The target is a DnaD domain protein from Peribacillus.

Target sequence: MNSDTENKKQELIEHLNKTTPEERFAQLSWGLKPSKSELATIQKLKDSGLPDGVVNVLIEYVLLKSDLNFPNHVAMKIGLHWIRTKVSTVEQAMEKAKKEHKRYQHWVNSKEKEKNQPQKITELDSIKGAIKAGLSDEQLGRYVRVLLS

Starting minibinder sequence: MKSKNLEDALKILEALEKEVDKAENTYDAEETKKKLARVLLLAMGDDWGIYDALFQVFERLMYIGAGKEKIDVSPIRKSIRELIEIIKEYLQ

This is the structural model for those sequences.
């Protein structure tokens, strides 16, 4: 990381610590304020103990990963996870979002590789996964018939 | 080592640049916003400082296109080219 990017990161951290979640939402949404439902979710996260700066990073991450939408269930899931793992500063939230995005991207790439595997090998792995997931014999038989058709 | 995220972001921007170069006066704001958000997310996954450098350019587009289904091609074309140059500089 060069000094320019580190300086820009530190300026962003300072800005997010001074910005309200409502303001940050609008900055990412073409100036559009959050809906009543979105505001209620933001308020629940604040009431649960997340500082404004952390909520700002969460808003940024959720909007970007969700094609500039703010699905309340996604926001709550991530927010509760950050509360449980004691994310309390903007920098901690930034690193958490980076790690979660890398894990998601890695998972997506693994799904693409599974689609491109030879059909026979992929089908065997899918059957093994269904067995591990605890499908009943009836469910497994139905699953296998669909998979091999 | 080159950033895979920034290389992917560059590909998205170069494709968007070609689309905008063919447009006459306005461009589809919804698809443009989604593609730019994906570029920002790729940058964020690499470095939050790089993200902020790109976001400053992206933010100008956000104010120009507020509430519109179509946005003016000229400022978006300029912004896309700026984003491309910023990313190329970081990839060096």
């Amino acid at each position: 990381m060069n000094s320019d990017t580190e300086n820009k990161k530190q300026e962003l951290i300072e800005h997010l610590n001074k910005t309200t979640p409502e303001e940050r939402f609008a900055q990412l949404s073409w100036g559009l304020k959050p809906s009543k439902s979105e505001l209620a979710t933001i308020q629940k996260l604040k009431d649960s103990g997340l500082p404004d700066g952390v909520v700002n990073v969460l808003i940024e991450y959720v909007l970007l990963k969700s094609d500039l939408n703010f699905p309340n269930h996604v926001a709550m899931k991530i927010g509760l996870h950050w509360i449980r793992t004691k994310v309390s500063t903007v920098e901690q939230a930034m690193e958490k979002a980076k790690k979660e995005h890398k894990r998601y991207q890695h998972w997506v790439n693994s799904k693409e590789k599974e689609k491109n595997q030879p059909q026979k090998i992929t089908e065997l792995d899918s059957i093994k996964g269904a067995i591990k997931a605890g499908l009943s014999d009836e469910q497994l038989g139905r699953y296998v018939r669909v998979l091999l058709s | 080592m080159k950033s895979k995220n920034l290389e992917d972001a560059l590909k998205i921007l170069e494709a968007l640049e070609k689309e905008v170069d063919k447009a006459e006066n306005t461009y589809d704001a919804e698809e443009t916003k989604k593609k730019l958000a994906r570029v920002l997310l790729l940058a964020m996954g690499d470095d939050w400082g790089i993200y902020d450098a790109l976001f400053q350019v992206f933010e100008r587009l956000m104010y120009i296109g507020a509430g519109k289904e179509k946005i003016d091609v000229s400022p978006i074309r300029k912004s896309i080219r700026e984003l491309i140059e910023i990313i190329k500089e970081y990839l060096q």

Every structure and binding outcome here comes from computation rather than experiment.

The binder's Ala53 rests against the target's Lys8. Is predicted binding preserved, improved, or reduced following A53Y? Preserved. Tyr53 reaches the target's Thr5 as well as Lys8, which gains a salt bridge to the binder's Asp52 and a hydrogen bond to its Gln56. The binder's Met44 loses the target's His101, so gains and losses may cancel. The starting design remains the incumbent, the best so far.

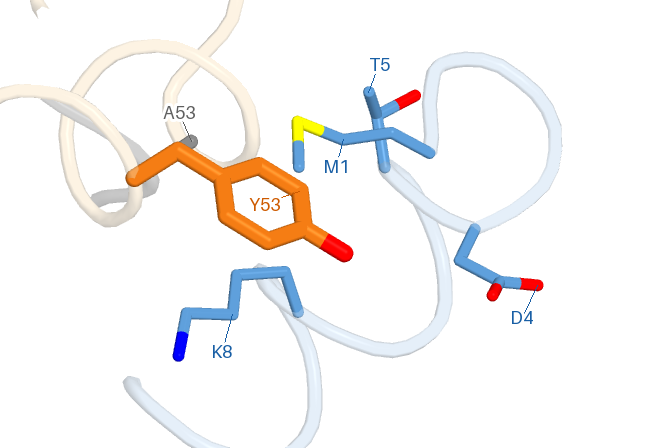
A53Y beside the target's Thr5 and Lys8, with the old side chain gray, the new one orange and target residues blue. In every panel, a dashed line is a polar contact in that particular model; the description keeps to bonds found in a majority of the models.

In the binder's second helix, Ala37 touches the target's Leu68, and Leu40 its Leu64. Would a candidate with A37N and L40V be preferred over the incumbent? No, the incumbent is predicted to bind far better. The candidate has no reliable modelled placement on the target. A polar asparagine may suit Leu68 poorly, and β-branched valine is less at home in a helix, but the effects cannot be separated.

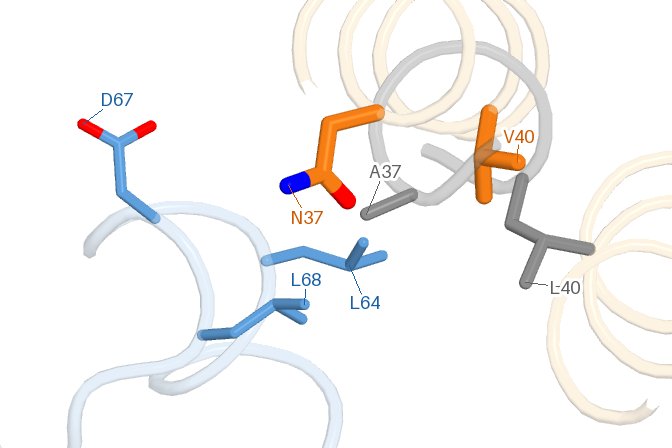
A37N and L40V with the target's Leu64, Asp67 and Leu68.

Trp48, in the binder's third helix, lies among the target's Lys9, Leu12, Val57, Glu60, Met94 and Lys98, and hydrogen-bonds to the Met94 backbone. Its neighbor Gly49 grazes the target's Thr5, Lys8 and Lys9. Briefly: W48L with G49S, and predicted binding? The pair impairs it severely. No dependable bound arrangement emerges. Leucine lacks the indole's breadth and hydrogen-bond donor, a plausible cause, though serine may also crowd the target.

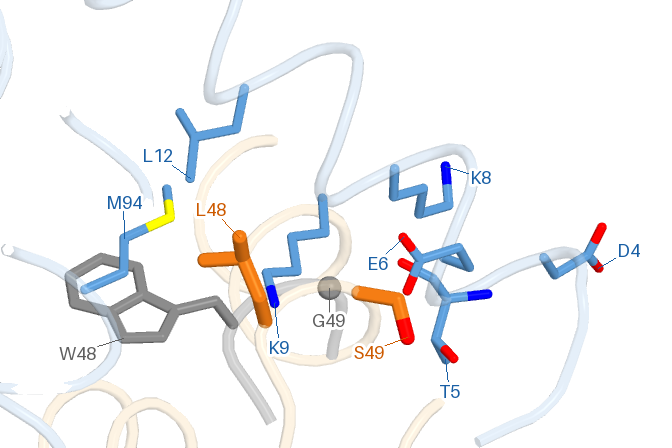
W48L and G49S, laid onto the earlier design's pose, near the target's Thr5, Lys8, Lys9, Leu12 and Met94.

W48F alone puts a different aromatic ring in that same pocket, between the target's Leu12, Val57 and Met94. How does this candidate bind compared with the incumbent? Far more weakly, by prediction. Again its position on the target is uncertain. Aromatic character alone seems insufficient: phenylalanine is smaller than tryptophan and cannot donate the hydrogen bond to Met94.

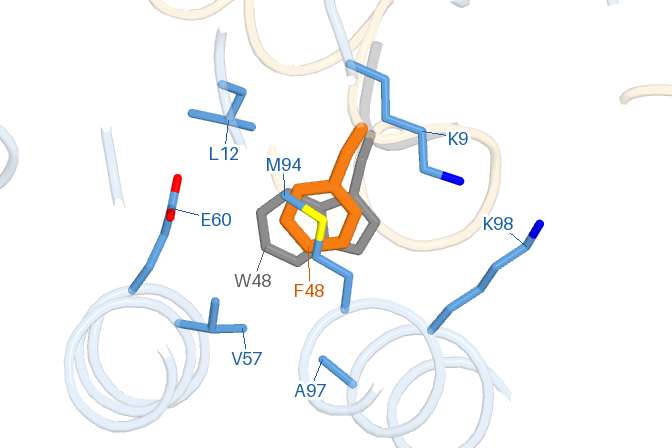
W48F among the target's Leu12, Val57, Glu60, Met94 and Lys98.

The binder's Lys33 and Phe58 both lean on Trp30, in a target loop. Is K33I with F58Y harmful or helpful to predicted binding? Harmful, apparently. Ile33 keeps the Trp30 contact, while Tyr58 shifts to the target's Leu28 and hydrogen-bonds to its backbone. Elsewhere the binder's Met44, Trp48 and Ile50 lose the target's His101, Lys98 and Thr5, respectively. The new bond may not repay these losses, though neither edit can be blamed individually.

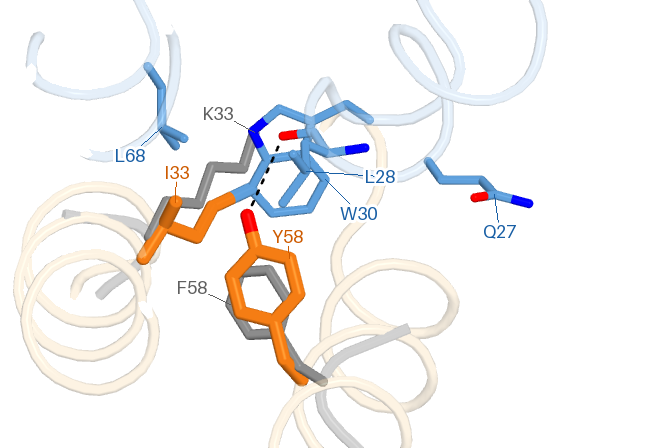
F58Y and K33I near the target's Leu28, Trp30 and Leu68.

Asp52, in the binder's third helix, sits against the target's Leu12. Is predicted binding preserved, improved, or reduced following D52Y? Improved. Tyr52 spreads across the target's Lys8, Glu11 and Leu12, and Lys8 trades its contact with the binder's Ala53 for a hydrogen bond to Gln56. A ring probably covers the leucine and the hydrocarbon stems of its neighbors better than a short carboxylate, and it removes a negative charge near Glu11. This candidate becomes the incumbent.

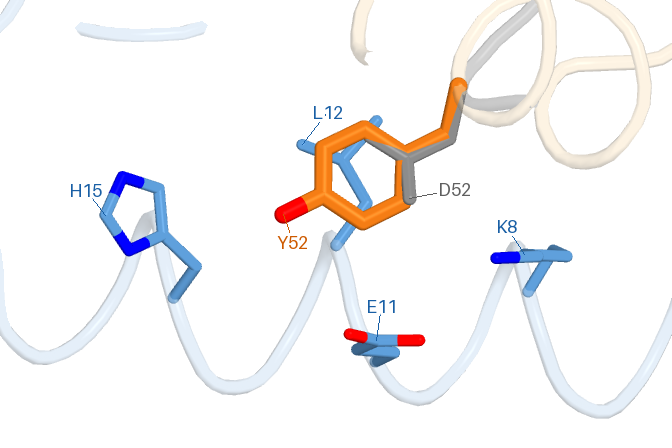
D52Y with the target's Lys8, Glu11, Leu12 and His15.

The incumbent's Trp48 still occupies its pocket, and its Met62 meets the target's Gln27 and Trp30. Would a candidate with W48P and M62A be preferred? No, the incumbent is expected to bind better. Pro48 touches only the target's Lys9 and Met94, without the hydrogen bond, and Ala62 keeps only Trp30. Both edits remove nonpolar surface, which probably outweighs a new backbone hydrogen bond from the binder's Asp46 to the target's Lys98. The contacts do not explain why this setback is milder than that of W48F.

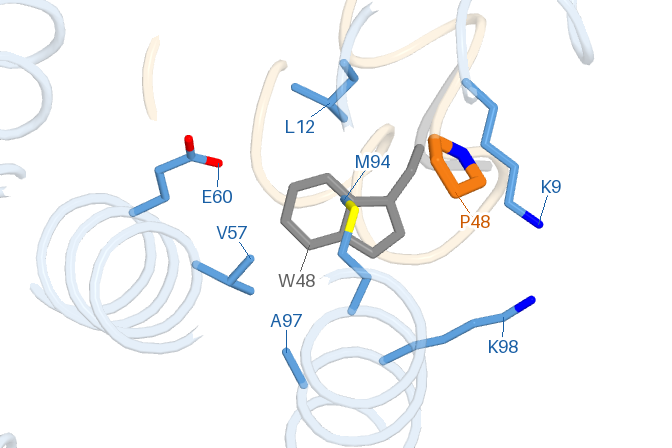
W48P among the target's Lys9, Leu12, Val57, Met94 and Lys98.

The binder's Met44 lies along the target's Tyr61, Lys98 and His101, while Met62 adjoins its Gln27 and Trp30. Briefly: M44T with M62W, and predicted binding? The pair impairs it. Thr44 only brushes the target's Leu64 and Lys98. Trp62 meets its Trp30 and Gly31, and the binder's Phe55 loses the target's Arg24. Threonine may be too short to replace methionine, although the bulky tryptophan could contribute too.

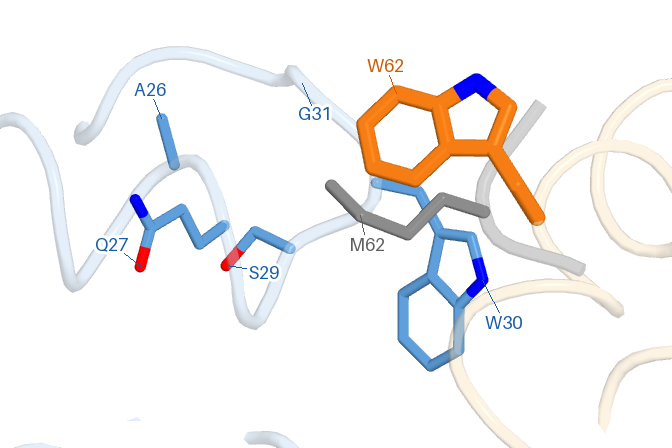
M62W near the target's Gln27, Trp30 and Gly31.

Leu61, in the binder's third helix, makes only glancing contact with the target's Trp30. How does an L61E candidate bind compared with the incumbent? About as well, in the prediction. Glu61 finds no lasting partner on the target, so the position seems peripheral enough to tolerate a charge. The edit is not carried forward.

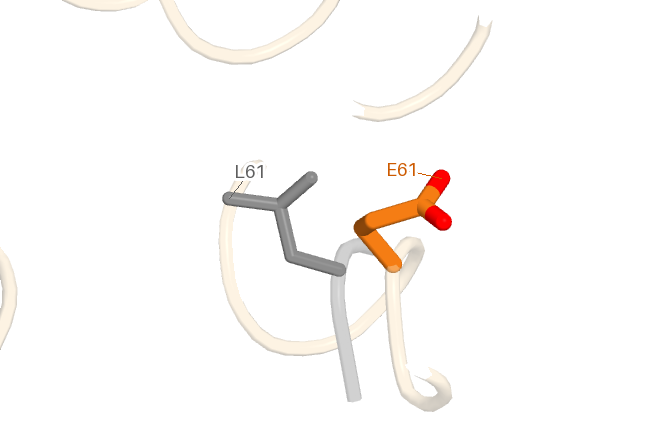
L61E, with no target residue close enough to be drawn.

The binder's Leu40 contacts the target's Leu64, and its Phe58 now just skims Trp30. Is L40I with F58A harmful or helpful to predicted binding? Harmful, apparently. Ile40 retains Leu64, whereas Ala58 has no persistent contact with the target. The small contact changes explain little. Phe58 may support the binder's own fold, or β-branching may be awkward at position 40, which would also fit the earlier valine candidate.

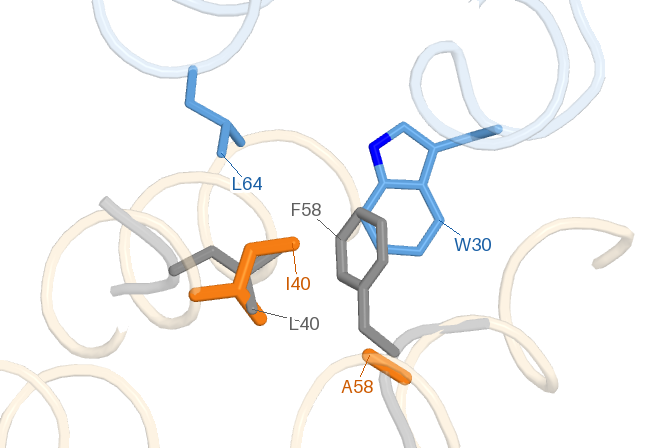
L40I and F58A with the target's Trp30 and Leu64.

In the binder's second helix, Leu41 nestles among the target's Tyr61, Leu64, Lys65 and His101, while Gly45 hardly reaches its Lys98, His101 and Lys102. Is predicted binding preserved, improved, or reduced following L41Y and G45M? Improved. Tyr41 keeps leucine's partners and adds a hydrogen bond to His101. Met45 lies against Tyr61, Lys98 and His101, and the binder's Met44 moves from Tyr61 to the target's Glu60 and Leu64. Together the larger side chains probably fill space that was vacant. Both edits enter the incumbent.

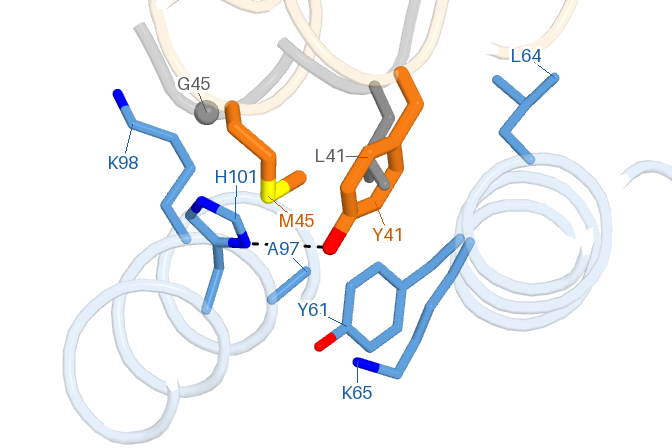
L41Y and G45M with the target's Tyr61, Leu64, Lys65, Lys98 and His101.

The binder's Asp46 is at the fringe of the target's Lys98, and Tyr52 covers its Lys8, Glu11 and Leu12. Would a candidate with D46S and Y52F be preferred over the incumbent? No; neither is predicted to bind better. Phe52 keeps tyrosine's partners, suggesting that the ring matters more than the hydroxyl. Ser46 hydrogen-bonds to Lys98 through its backbone, which requires no particular side chain. The incumbent stays.

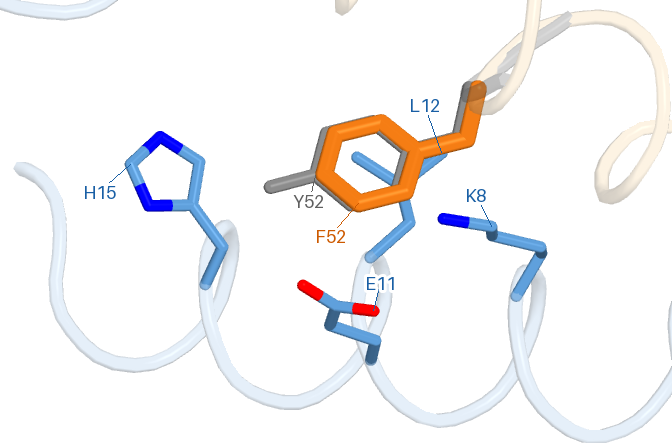
Y52F with the target's Lys8, Glu11, Leu12 and His15.

The binder's Tyr41 sits among the target's Tyr61, Leu64, Lys65 and His101, and Phe55 lies against its Arg24 and Leu28. Briefly: Y41E with F55Q, and predicted binding? No appreciable effect. Glu41 keeps only Lys65 but forms a salt bridge with it, and Gln55 retains just faint contact with Arg24 and Leu28. The charge pairing, along with small rearrangements elsewhere, may offset the lost aromatic packing. Neither edit is kept.

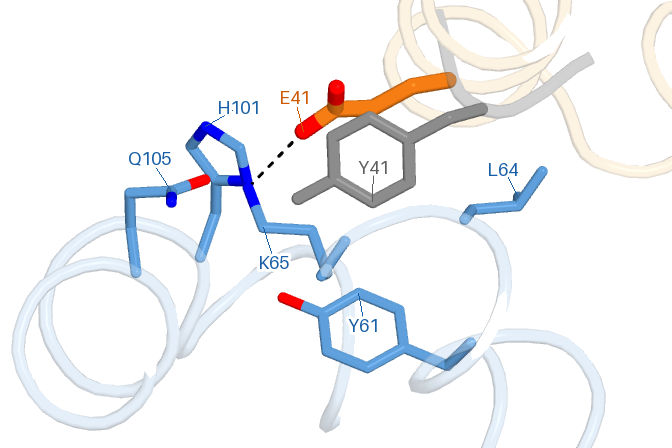
Y41E near the target's Tyr61, Leu64, Lys65 and His101.

The binder's Leu40 touches the target's Leu64, while Tyr51 spans its Leu12, Glu60 and Leu64 and hydrogen-bonds to Glu60. How does a candidate with L40A and Y51W bind compared with the incumbent? Much as the incumbent does, by prediction. Ala40 still reaches Leu64. Trp51 gives up Leu12 but preserves the other contacts and the hydrogen bond, so either ring seems able to serve Glu60. Its bulk may also make up for the smaller alanine. The incumbent is unchanged.

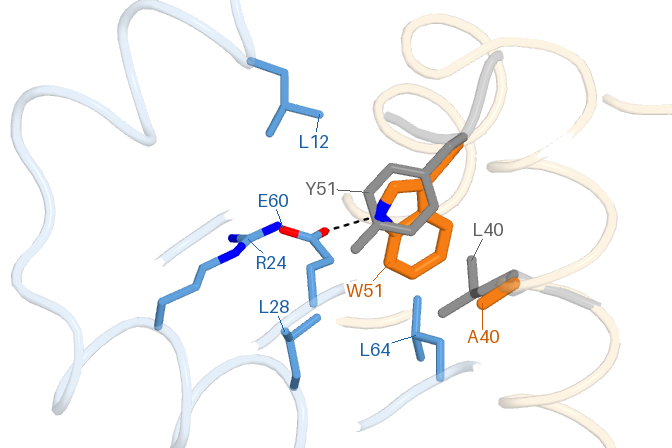
Y51W and L40A with the target's Leu12, Leu28, Glu60 and Leu64.

The binder's Lys33 rests on the target's Trp30, and Gly49 passes lightly over its Thr5, Lys8 and Lys9. Is K33Q with G49A harmful or helpful to predicted binding? Harmful, apparently. Gln33 still meets Trp30, and Ala49 presses on the residues that glycine only grazed. Even a methyl group may crowd this close approach, or lysine's positive charge may be valuable beside the Trp30 ring. Both readings fit the earlier candidates, and neither is tested alone.

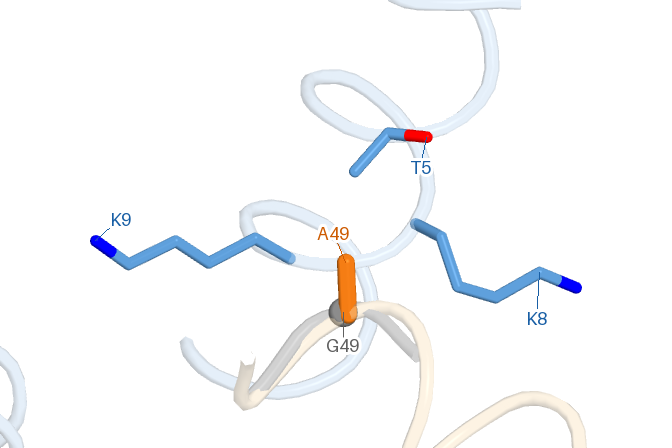
G49A beside the target's Thr5, Lys8 and Lys9.

The binder's Tyr41 hydrogen-bonds to the target's His101 amid Tyr61, Leu64 and Lys65, while Ala53 scarcely meets the target's Lys8. Is predicted binding preserved, improved, or reduced following Y41F and A53I? Improved. Phe41 keeps the same neighbors without the hydrogen bond, so that bond appears dispensable. Ile53 settles against Lys8, and the binder's Gln56 gains a hydrogen bond to the target's Glu11. Closer nonpolar packing may explain the gain, which belongs to the pair. Both edits are carried forward.

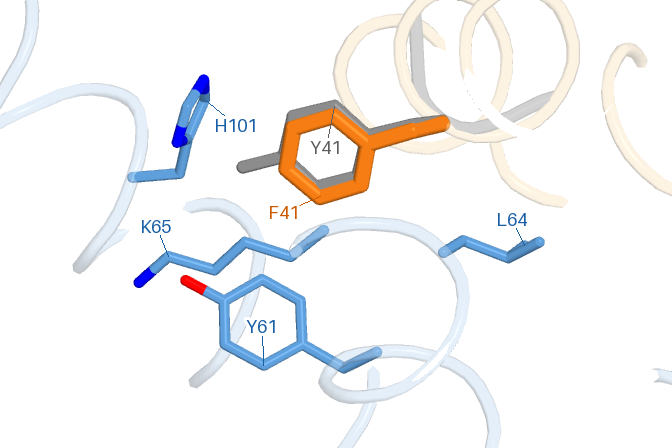
Y41F with the target's Tyr61, Leu64, Lys65 and His101.

This last candidate is the best overall. It differs from the start by L41F, G45M, D52Y and A53I, has a confidently modelled interface, and is predicted to bind far better.

Final minibinder sequence: MKSKNLEDALKILEALEKEVDKAENTYDAEETKKKLARVLFLAMMDDWGIYYILFQVFERLMYIGAGKEKIDVSPIRKSIRELIEIIKEYLQ

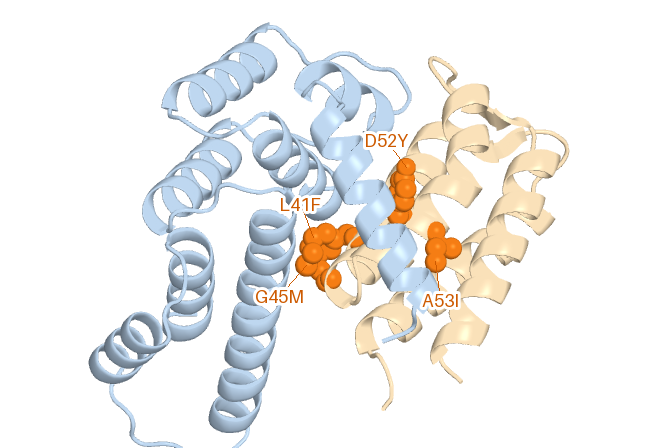
The final complex, with the target pale blue, the binder pale orange and side chains that differ from the start shown as orange spheres.

The predictions favor, above all, tryptophan at binder position 48, filling the pocket by the target's Leu12, Val57 and Met94 and hydrogen-bonding to the Met94 backbone. They also favor an aromatic ring at 52 over the target's Lys8, Glu11 and Leu12, and an aromatic hydrogen-bond donor at 51 for its Glu60. Along the target's Tyr61, Leu64, Lys98 and His101, the best design uses phenylalanine at 41 and methionines at 44 and 45, although glutamate at 41 can pair with the target's Lys65 instead. Isoleucine at 53 suits the stem of Lys8, with support only from a paired edit. Binder positions 46 and 61 appear tolerant.

The clearest thing to avoid is replacing Trp48. Less certainly, since the evidence comes from paired edits, the predictions disfavor any side chain at 49, asparagine at 37, β-branching at 40, a short polar residue at 44, and changes to the binder's Lys33, Phe58 and Met62 around the target's Trp30.